Student: The target is a PCC domain-containing protein from Actinoplanes: MDIESDGSRIFVRVDRGEDVVATVRLAVERLDLSAAVVTSGVGMVQAAELGSAAGGGKRSFPGLLDLSSLSGSVLRRHGTQVARLQAVLNDARNRTVGGRLIAARCHGVVGVLLAAVDLSMDVSEPPR

The starting nanobody is: QVQLVESGGGLVQAGDSLRLSCAASGRTSSGYSMGWFRQALGKEREFVAVIGGSSGTTYYTDSVKGRFTISRDNAKNTVYLQMNSLKPEDTAVYYCARMLIQREPDTPRILNVDYWGQGTQVTVSS

In silico complex, binder last:
């Protein structure tokens, strides 16, 4: 993984063999951010695992897919980092699958754009 | 946007203590890394201390370790620098900063500073 910044934009390069979700989580930890949003993710992946929006069952896609969209948030809740990322992926025939991204192994390079934000999604500690 | 306002600077004697405050106005800065730089006359601005936005981990430049303590009060949107055992070499303009860091084993890598304060003078006489 490599992290670059251009003012307010944060670019995370996911390297070959790294898991996209795990790398995004690690990047937010290394940046010492309590909240971040993911606005873009592009590149080739394999062994993608998608879940439902409600966190039910999962589907596995062992082959190569083109990650064309990645969005969501990484938030600290009760001292625990929680990532909720939604992905759009395409196969070689432009058939599209989408859902909550649980895992995907980077094939070549995946670029992820994220930003630090003040999101009030952790309500475990009310204001005084 | 965000405005950072430092206070607490002044003229003191060597061995004295000072506490600098940095109040952030506008958007909250509680989840961002906040810290202090200083610039002595004729020198480049140098890193002094940072407190991490998520972890609260602190880093210090070597020349101030054991003497300076950074802290924050998120309810007041304020960052403090407690400076003890002040030396003439600590004489500088001290700037509050909001920054993006990458944690490293020894010292943070500073990727960006998106807001600077106006600075407050600290003068330590011998």
């Amino acid at each position: 993984m490599d992290i670059e910044s251009d003012g307010s934009r944060i670019f995370v390069r996911v390297d070959r063999g790294e898991d996209v979700v795990a790398t995004v989580r690690l990047a937010v930890e290394r940046l010492d951010l309590s909240a971040a949003v993911v606005t873009s993710g592009v590149g080739m992946v394999q062994a993608a695992e998608l879940g439902s929006a409600a966190g039910g069952g999962k589907r596995s896609f062992p082959g190569l897919l083109d990650l064309s969209s990645l969005s969501g948030s990484v938030l600290r809740r009760h001292g625990t980092q929680v990532a909720r990322l939604q992905a759009v992926l395409n196969d070689a025939r432009n058939r599209t699958v989408g859902g909550r991204l649980i895992a995907a192994r980077c094939h070549g390079v995946v670029g992820v754009l994220l930003a630090a934000v003040d999101l009030s999604m952790d309500v475990s500690e009310p204001p005084r | 946007q965000v405005q950072l306002v430092e206070s607490g600077g002044g003229l003191v004697q060597a061995g004295d203590s000072l506490r600098l405050s940095c109040a952030a106005s506008g958007r909250t800065s509680s989840g961002y890394s906040m810290g202090w730089f200083r610039q002595a006359l004729g020198k480049e601005r140098e890193f002094v201390a940072v407190i991490g936005g998520s972890s609260g981990t602190t880093y210090y430049t070597d020349s101030v370790k054991g003497r300076f303590t950074i802290s924050r009060d998120n309810a007041k949107n304020t960052v403090y620098l407690q400076m003890n055992s002040l030396k003439p070499e600590d004489t500088a303009v001290y700037y509050c900063a909001r920054m993006l860091i990458q944690r490293e084993p020894d010292t943070p890598r500073i990727l960006n500073v998106d807001y600077w304060g106006q600075g407050t003078q600290v003068t330590v006489s011998s």

Tutor: Every structure and binding outcome here is predicted by computation rather than measured.

Student: Numbering sequentially along each chain, the first variant takes the binder's serine 54 to alanine and lysine in place of arginine 103. In CDR2, Ser54 packs on the target's Asp32 to Ser34 loop and hydrogen-bonds to Arg76; in CDR3, Arg103 salt-bridges to the target's Glu29. Do these mutations reduce predicted affinity?

Tutor: No, they raise it, making this the running best. Ala54 gives up the Arg76 bond but keeps its packing, while Lys103 salt-bridges to both Glu29 and Asp32. That pairing may help, though neither mutation is tested alone.

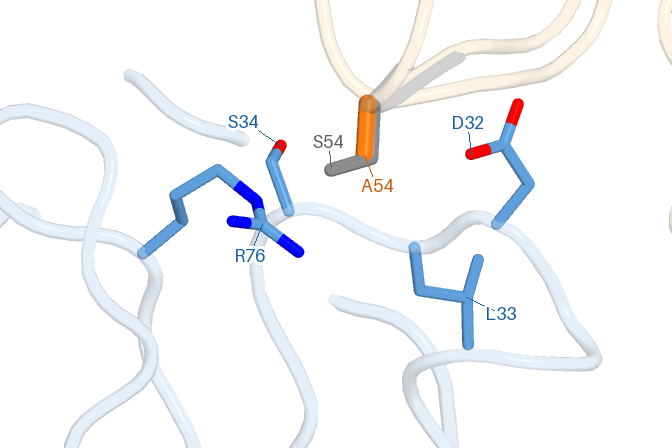
Serine 54 to alanine beside the target's Asp32, Leu33, Ser34 and Arg76, with the old side chain gray, the new orange and target residues blue. Only one of the repeated predictions is pictured each time, with dashes for its possible hydrogen bonds; the text follows the consensus of the predictions, so the two can differ.

Student: Next come serine 30 to asparagine, serine 55 to glycine, lysine 103 to arginine and aspartate 106 to glycine. Ser30 grazes the target's Leu119, Ser55 and Lys103 both hold its Asp32, and Asp106 has no lasting contact. Is this a predicted affinity gain?

Tutor: No, affinity falls sharply. Asn30 only skims the target and Gly106 stays clear. Gly55 and Arg103 both let go of Asp32, the likeliest cause.

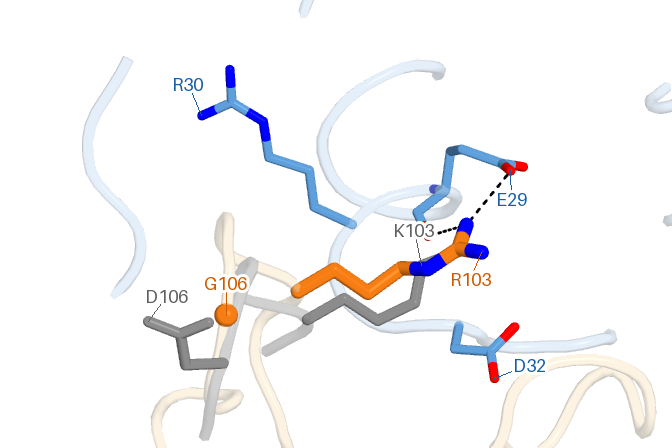
Lysine 103 to arginine and aspartate 106 to glycine, with the target's Glu29, Arg30 and Asp32.

Student: Do threonine 28 to leucine and isoleucine 101 to valine improve predicted binding? Thr28 brushes the target's Asp118 to Ser120, and Ile101 its Arg30 and Leu31.

Tutor: No, modelled binding is worse. Leu28 brushes only Asp118, and Val101 keeps the same faint contacts, which hardly explains the drop.

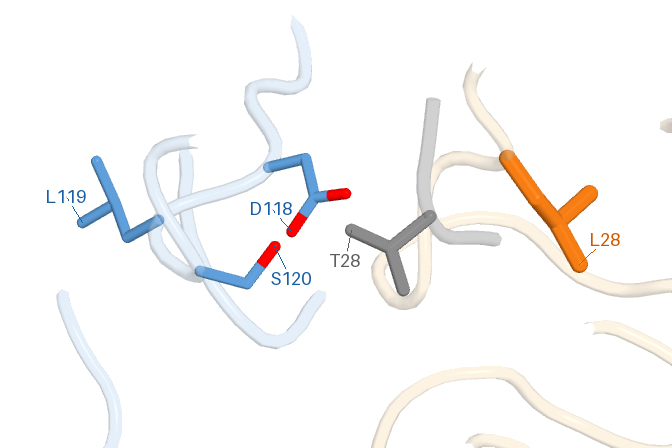
Threonine 28 to leucine near the target's Asp118, Leu119 and Ser120.

Student: Gly53's backbone hydrogen-bonds to the target's Asp32, and Asp106 sits clear. Can glycine 53 to serine with aspartate 106 to glycine out-bind the running best?

Tutor: No, it is predicted to fall short. Ser53 adds a bond to Asp32's backbone and Gly106 touches nothing, so the contacts leave this unexplained.

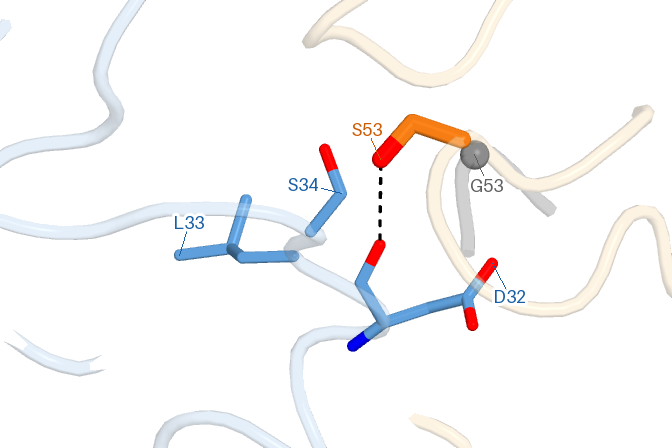
Glycine 53 to serine beside the target's Asp32, Leu33 and Ser34.

Student: In CDR1, Gly31 and Ser33 both lie lightly against the target's Asp32 loop. True or false: glycine 31 to valine with serine 33 to proline weakens predicted binding.

Tutor: True, it weakens. Val31 packs on the target's Val117 and Pro33 grazes Leu31, but the binder's Leu100 loses Leu31 and Leu33, and its Asn112 stops packing on Gly7. Proline's rigid ring may disturb the neighboring CDR3.

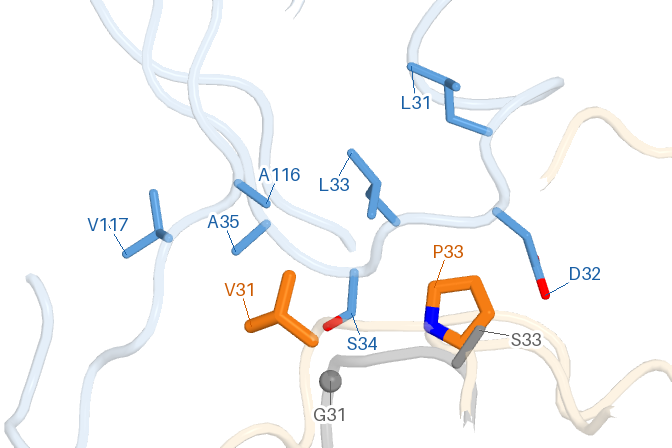
Glycine 31 to valine and serine 33 to proline, with the target's Leu31 to Ala35, Ala116 and Val117.

Student: Ala54 packs on the target's Asp32 loop, and Asn112 bonds to its Gly7 backbone. With alanine 54 to serine and asparagine 112 to glycine, would you expect a stronger or weaker binder?

Tutor: Weaker, in the prediction. Ser54 regains the Arg76 bond, but Gly112 loses contact and the binder's Leu100 leaves Leu33. The restored bond apparently cannot offset a looser CDR3.

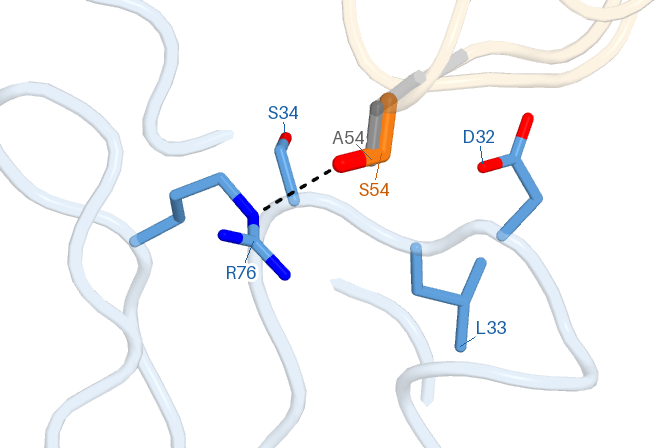
Alanine 54 to serine beside the target's Asp32, Leu33, Ser34 and Arg76.

Student: Neither Thr57 nor Pro108 touches the target consistently. Do threonine 57 to phenylalanine and proline 108 to valine reduce predicted affinity?

Tutor: No, they raise it, and both carry forward. Phe57 just reaches the target's Asp32, and Val108 stays clear. The benefit may be indirect: the binder's Gly53 and Ala54 add backbone bonds to Asp32, and its Ser30 bonds to Asp118.

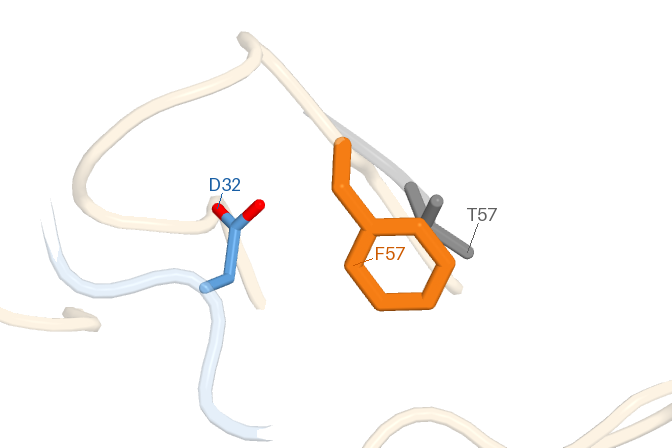
Threonine 57 to phenylalanine near the target's Asp32.

Student: Ser30 now has that bond, and Lys103 bridges the target's Glu29 and Asp32. Is serine 30 to histidine with lysine 103 to tyrosine a predicted gain?

Tutor: No, affinity drops steeply. His30 trades the Asp118 bond for packing on Leu119. Tyr103 packs on the target's Arg30 to Asp32, but an uncharged ring cannot form salt bridges, probably a costly loss.

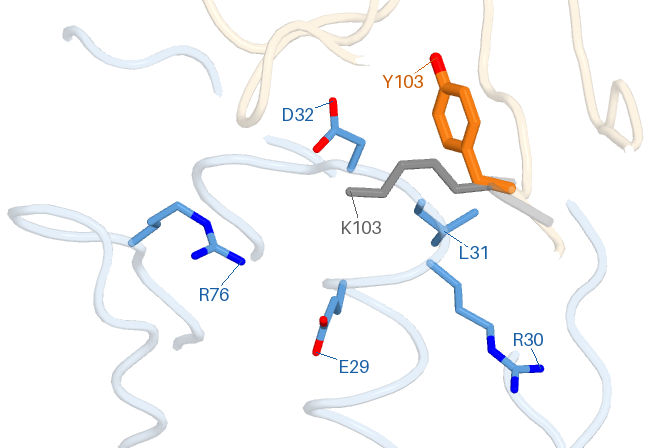
Lysine 103 to tyrosine among the target's Glu29 to Asp32 and Arg76.

Student: Take glycine 31 to valine, alanine 54 to arginine, aspartate 106 to glycine and valine 108 to proline. Gly31 skims the target's Asp32 loop, Ala54 packs on it, and the others sit clear. Does predicted binding go up?

Tutor: No, it goes down. Val31 packs on the target's Asp118, but the binder's Thr28 and Ser30 lose their hold there. Arg54 salt-bridges to Glu29 and Asp32, yet approaches the target's Arg76, where repulsion may cancel the benefit.

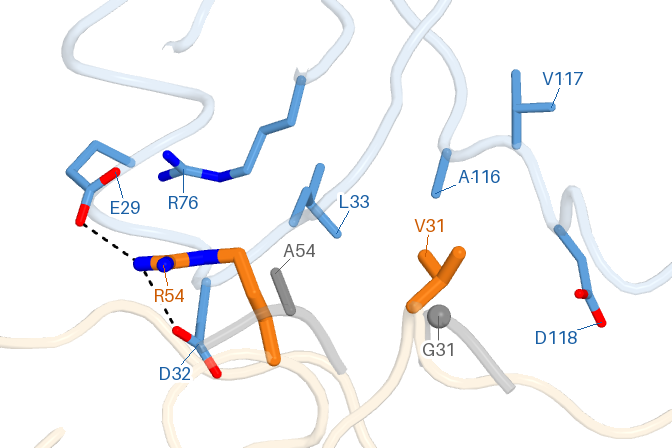
Alanine 54 to arginine and glycine 31 to valine, with target residues including Glu29, Asp32, Arg76 and Asp118.

Student: Now serine 30 to arginine, glycine 31 to valine, glycine 53 to serine and leucine 100 to phenylalanine. Ser30 bonds to the target's Asp118, Gly31 skims Asp32, Gly53 bonds to it, and Leu100 packs on Ile10 and Leu31. Can this out-bind the running best?

Tutor: Yes, it is predicted to, and it takes over. The binder's Arg30 salt-bridges to Asp118, Val31 packs on Ala116 to Asp118, and Ser53 bonds to Asp32. Phe100 spans Ser8, Ile10, Leu33 and Ala116, a mostly nonpolar patch that plausibly suits a larger ring. Val31 and Ser53 both appear in earlier losing variants, so context may matter, and no single mutation earns the credit.

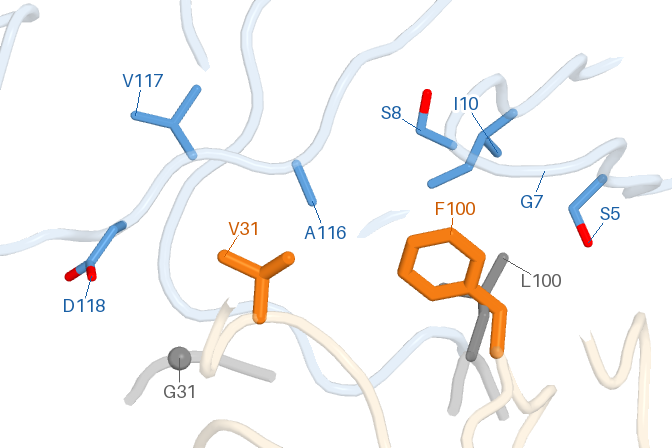
Leucine 100 to phenylalanine and glycine 31 to valine, with target residues including Ser8, Ile10 and Ala116 to Asp118.

Student: Ser53 holds the target's Asp32, and Arg109 bonds to its Ile3 backbone. True or false: serine 53 to lysine with arginine 109 to methionine weakens predicted binding.

Tutor: True, greatly. No reliable bound arrangement emerges, so the contacts are unknown. Lysine may be too long for that snug turn, and methionine lacks arginine's hydrogen-bond donors.

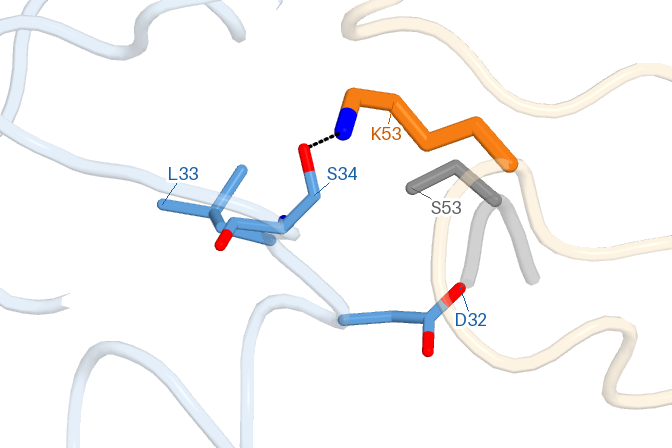
Serine 53 to lysine beside the target's Asp32, Leu33 and Ser34.

Student: Lys103 bridges the target's Glu29 and Asp32, and Asn112 now rests on its Ser5. Would lysine 103 to tyrosine with asparagine 112 to tyrosine give a stronger or weaker binder?

Tutor: Much weaker, by prediction. Tyr112 packs on Asp6 and Gly7, but Tyr103 again forfeits the salt bridges, and the binder's Arg30 loses Asp118. The lost charge pairing probably matters most.

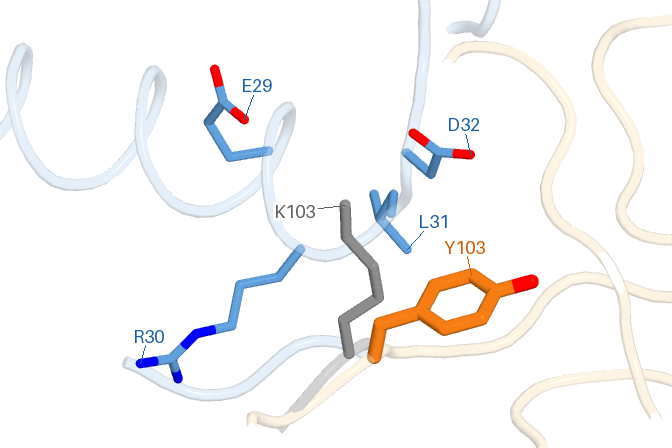
Lysine 103 to tyrosine beside the target's Glu29 to Asp32.

Student: Gln102 packs on the target's Ile3 and Arg30, and Leu111 on its Ile3. Do glutamine 102 to valine and leucine 111 to tyrosine reduce predicted affinity?

Tutor: Yes, severely. Val102 keeps the same partners, while Tyr111 bonds to Ile3's backbone and packs on Glu4 and Ser5. Despite a new salt bridge from the binder's Arg109 to Asp2, Phe100 loses Ser8 and Ile10. The bulky tyrosine may shift CDR3 off that patch.

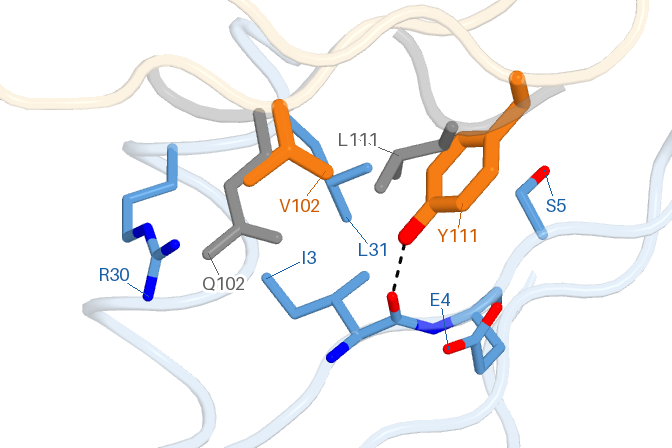
Leucine 111 to tyrosine and glutamine 102 to valine, with the target's Ile3 to Ser5, Arg30 and Leu31.

Student: Tyr32 grazes the target's Gly7 and Ser8, while Lys103 pairs with Glu29 and Asp32. Is tyrosine 32 to glutamine with lysine 103 to leucine a predicted gain?

Tutor: No, it is a large loss. Gln32 makes no steady contact, and the binder's Arg30 loses Asp118. Leu103 keeps a backbone bond to the target's Arg30 and some packing, but these seem a poor substitute for charge.

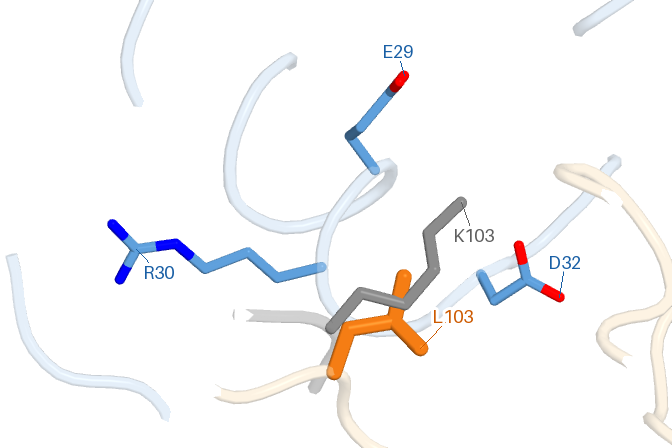
Lysine 103 to leucine beside the target's Glu29, Arg30 and Asp32.

Student: Val31 packs on the target's Ala116 to Asp118, and Lys103 holds both acids. Do valine 31 to serine and lysine 103 to arginine improve predicted binding?

Tutor: No, it is far worse. Ser31 swaps that packing for a bond to Val117's backbone. Arg103 pairs with Asp32 but misses Glu29, suggesting that shape matters alongside charge, though Ser31 may share the blame.

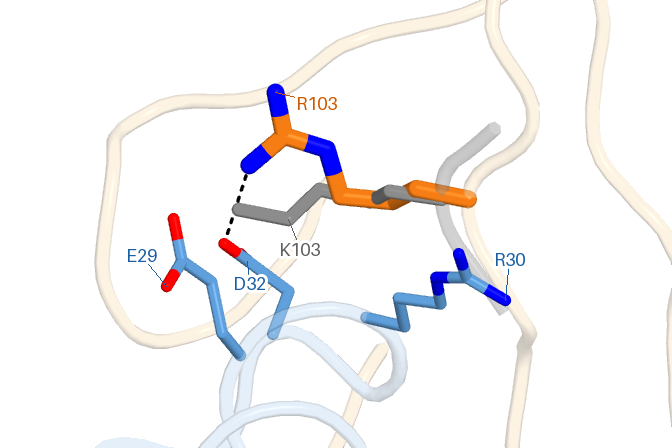
Lysine 103 to arginine beside the target's Glu29, Arg30 and Asp32.

Student: Ser55 bonds to the target's Asp32 through backbone and side chain, and Phe57 brushes it. Can serine 55 to glycine with phenylalanine 57 to leucine out-bind the running best?

Tutor: No, it is predicted to fall far short. Leu57 packs on Asp32, but Gly55 loses the hydrogen bonds and the binder's Lys103 loses its bridge there. Serine's hydroxyl may position that aspartate for its other partners.

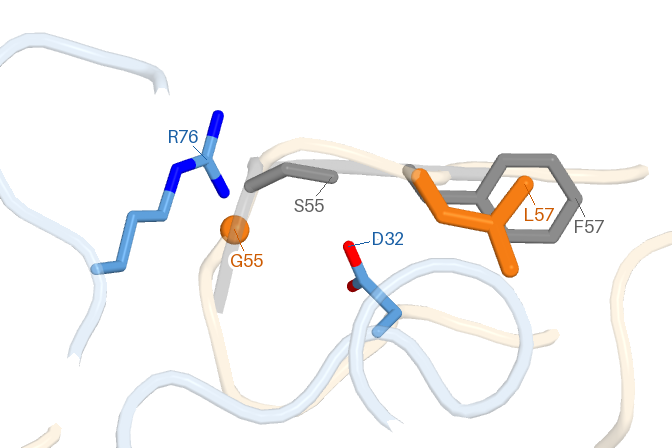
Serine 55 to glycine and phenylalanine 57 to leucine, with the target's Asp32 and Arg76.

Student: Consider serine 55 to proline, isoleucine 101 to leucine, arginine 109 to isoleucine and leucine 111 to glycine. Ser55 bonds to the target's Asp32, Ile101 grazes its Arg30 and Leu31, and Arg109 and Leu111 hold its Ile3. True or false: predicted binding weakens.

Tutor: True, drastically, with no trustworthy placement on the target. Proline has neither a hydroxyl nor a backbone NH for Asp32, and the side chains holding Ile3 are gone, so several causes are plausible.

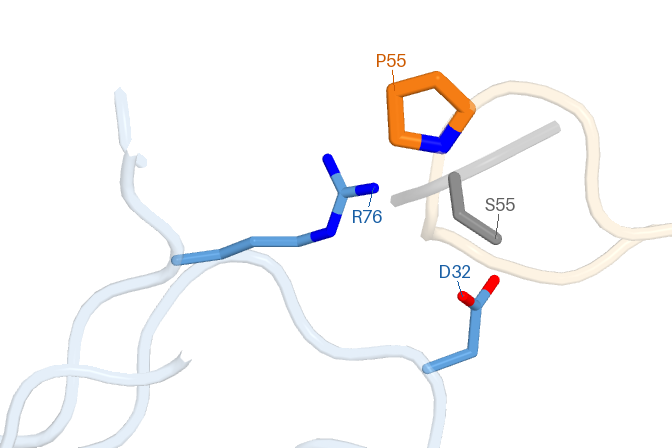
Serine 55 to proline, laid onto the earlier design's pose, with the target's Asp32 and Arg76.

Student: Which design is best overall?

Tutor: The one with Arg30, Val31, Ser53, Ala54, Phe57, Phe100, Lys103 and Val108. Its interface is confidently modelled, and its predicted binding is far better than the start's: QVQLVESGGGLVQAGDSLRLSCAASGRTSRVYSMGWFRQALGKEREFVAVIGSASGFTYYTDSVKGRFTISRDNAKNTVYLQMNSLKPEDTAVYYCARMFIQKEPDTVRILNVDYWGQGTQVTVSS

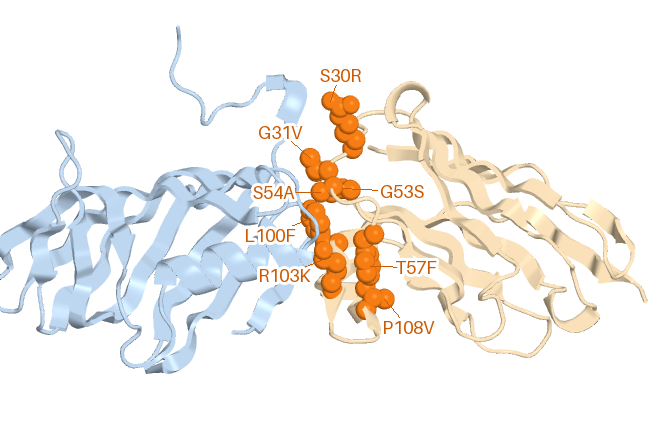
The final complex, target pale blue and binder pale orange, with side chains that differ from the start as orange spheres.

Student: What does this target want from a binder?

Tutor: The predictions favor surrounding the target's Asp32 with small hydrogen-bonding residues, here Ser53, Ala54 and Ser55, plus Lys103 reaching both Asp32 and Glu29. They favor a large nonpolar side chain at binder position 100 against the target's Ile10, Leu33 and Ala116, valine at 31 against Ala116 to Asp118, and arginine at 30 opposite Asp118. The binder's Gln102, Arg109, Leu111 and Asn112 line the target's strand around Ile3 and Ser5.

They disfavor replacing Lys103, glycine or proline at 55, long positive side chains at 53 or 54, and tyrosine at 111 or 112. Since mutations always come in groups here, each of these preferences is an inference.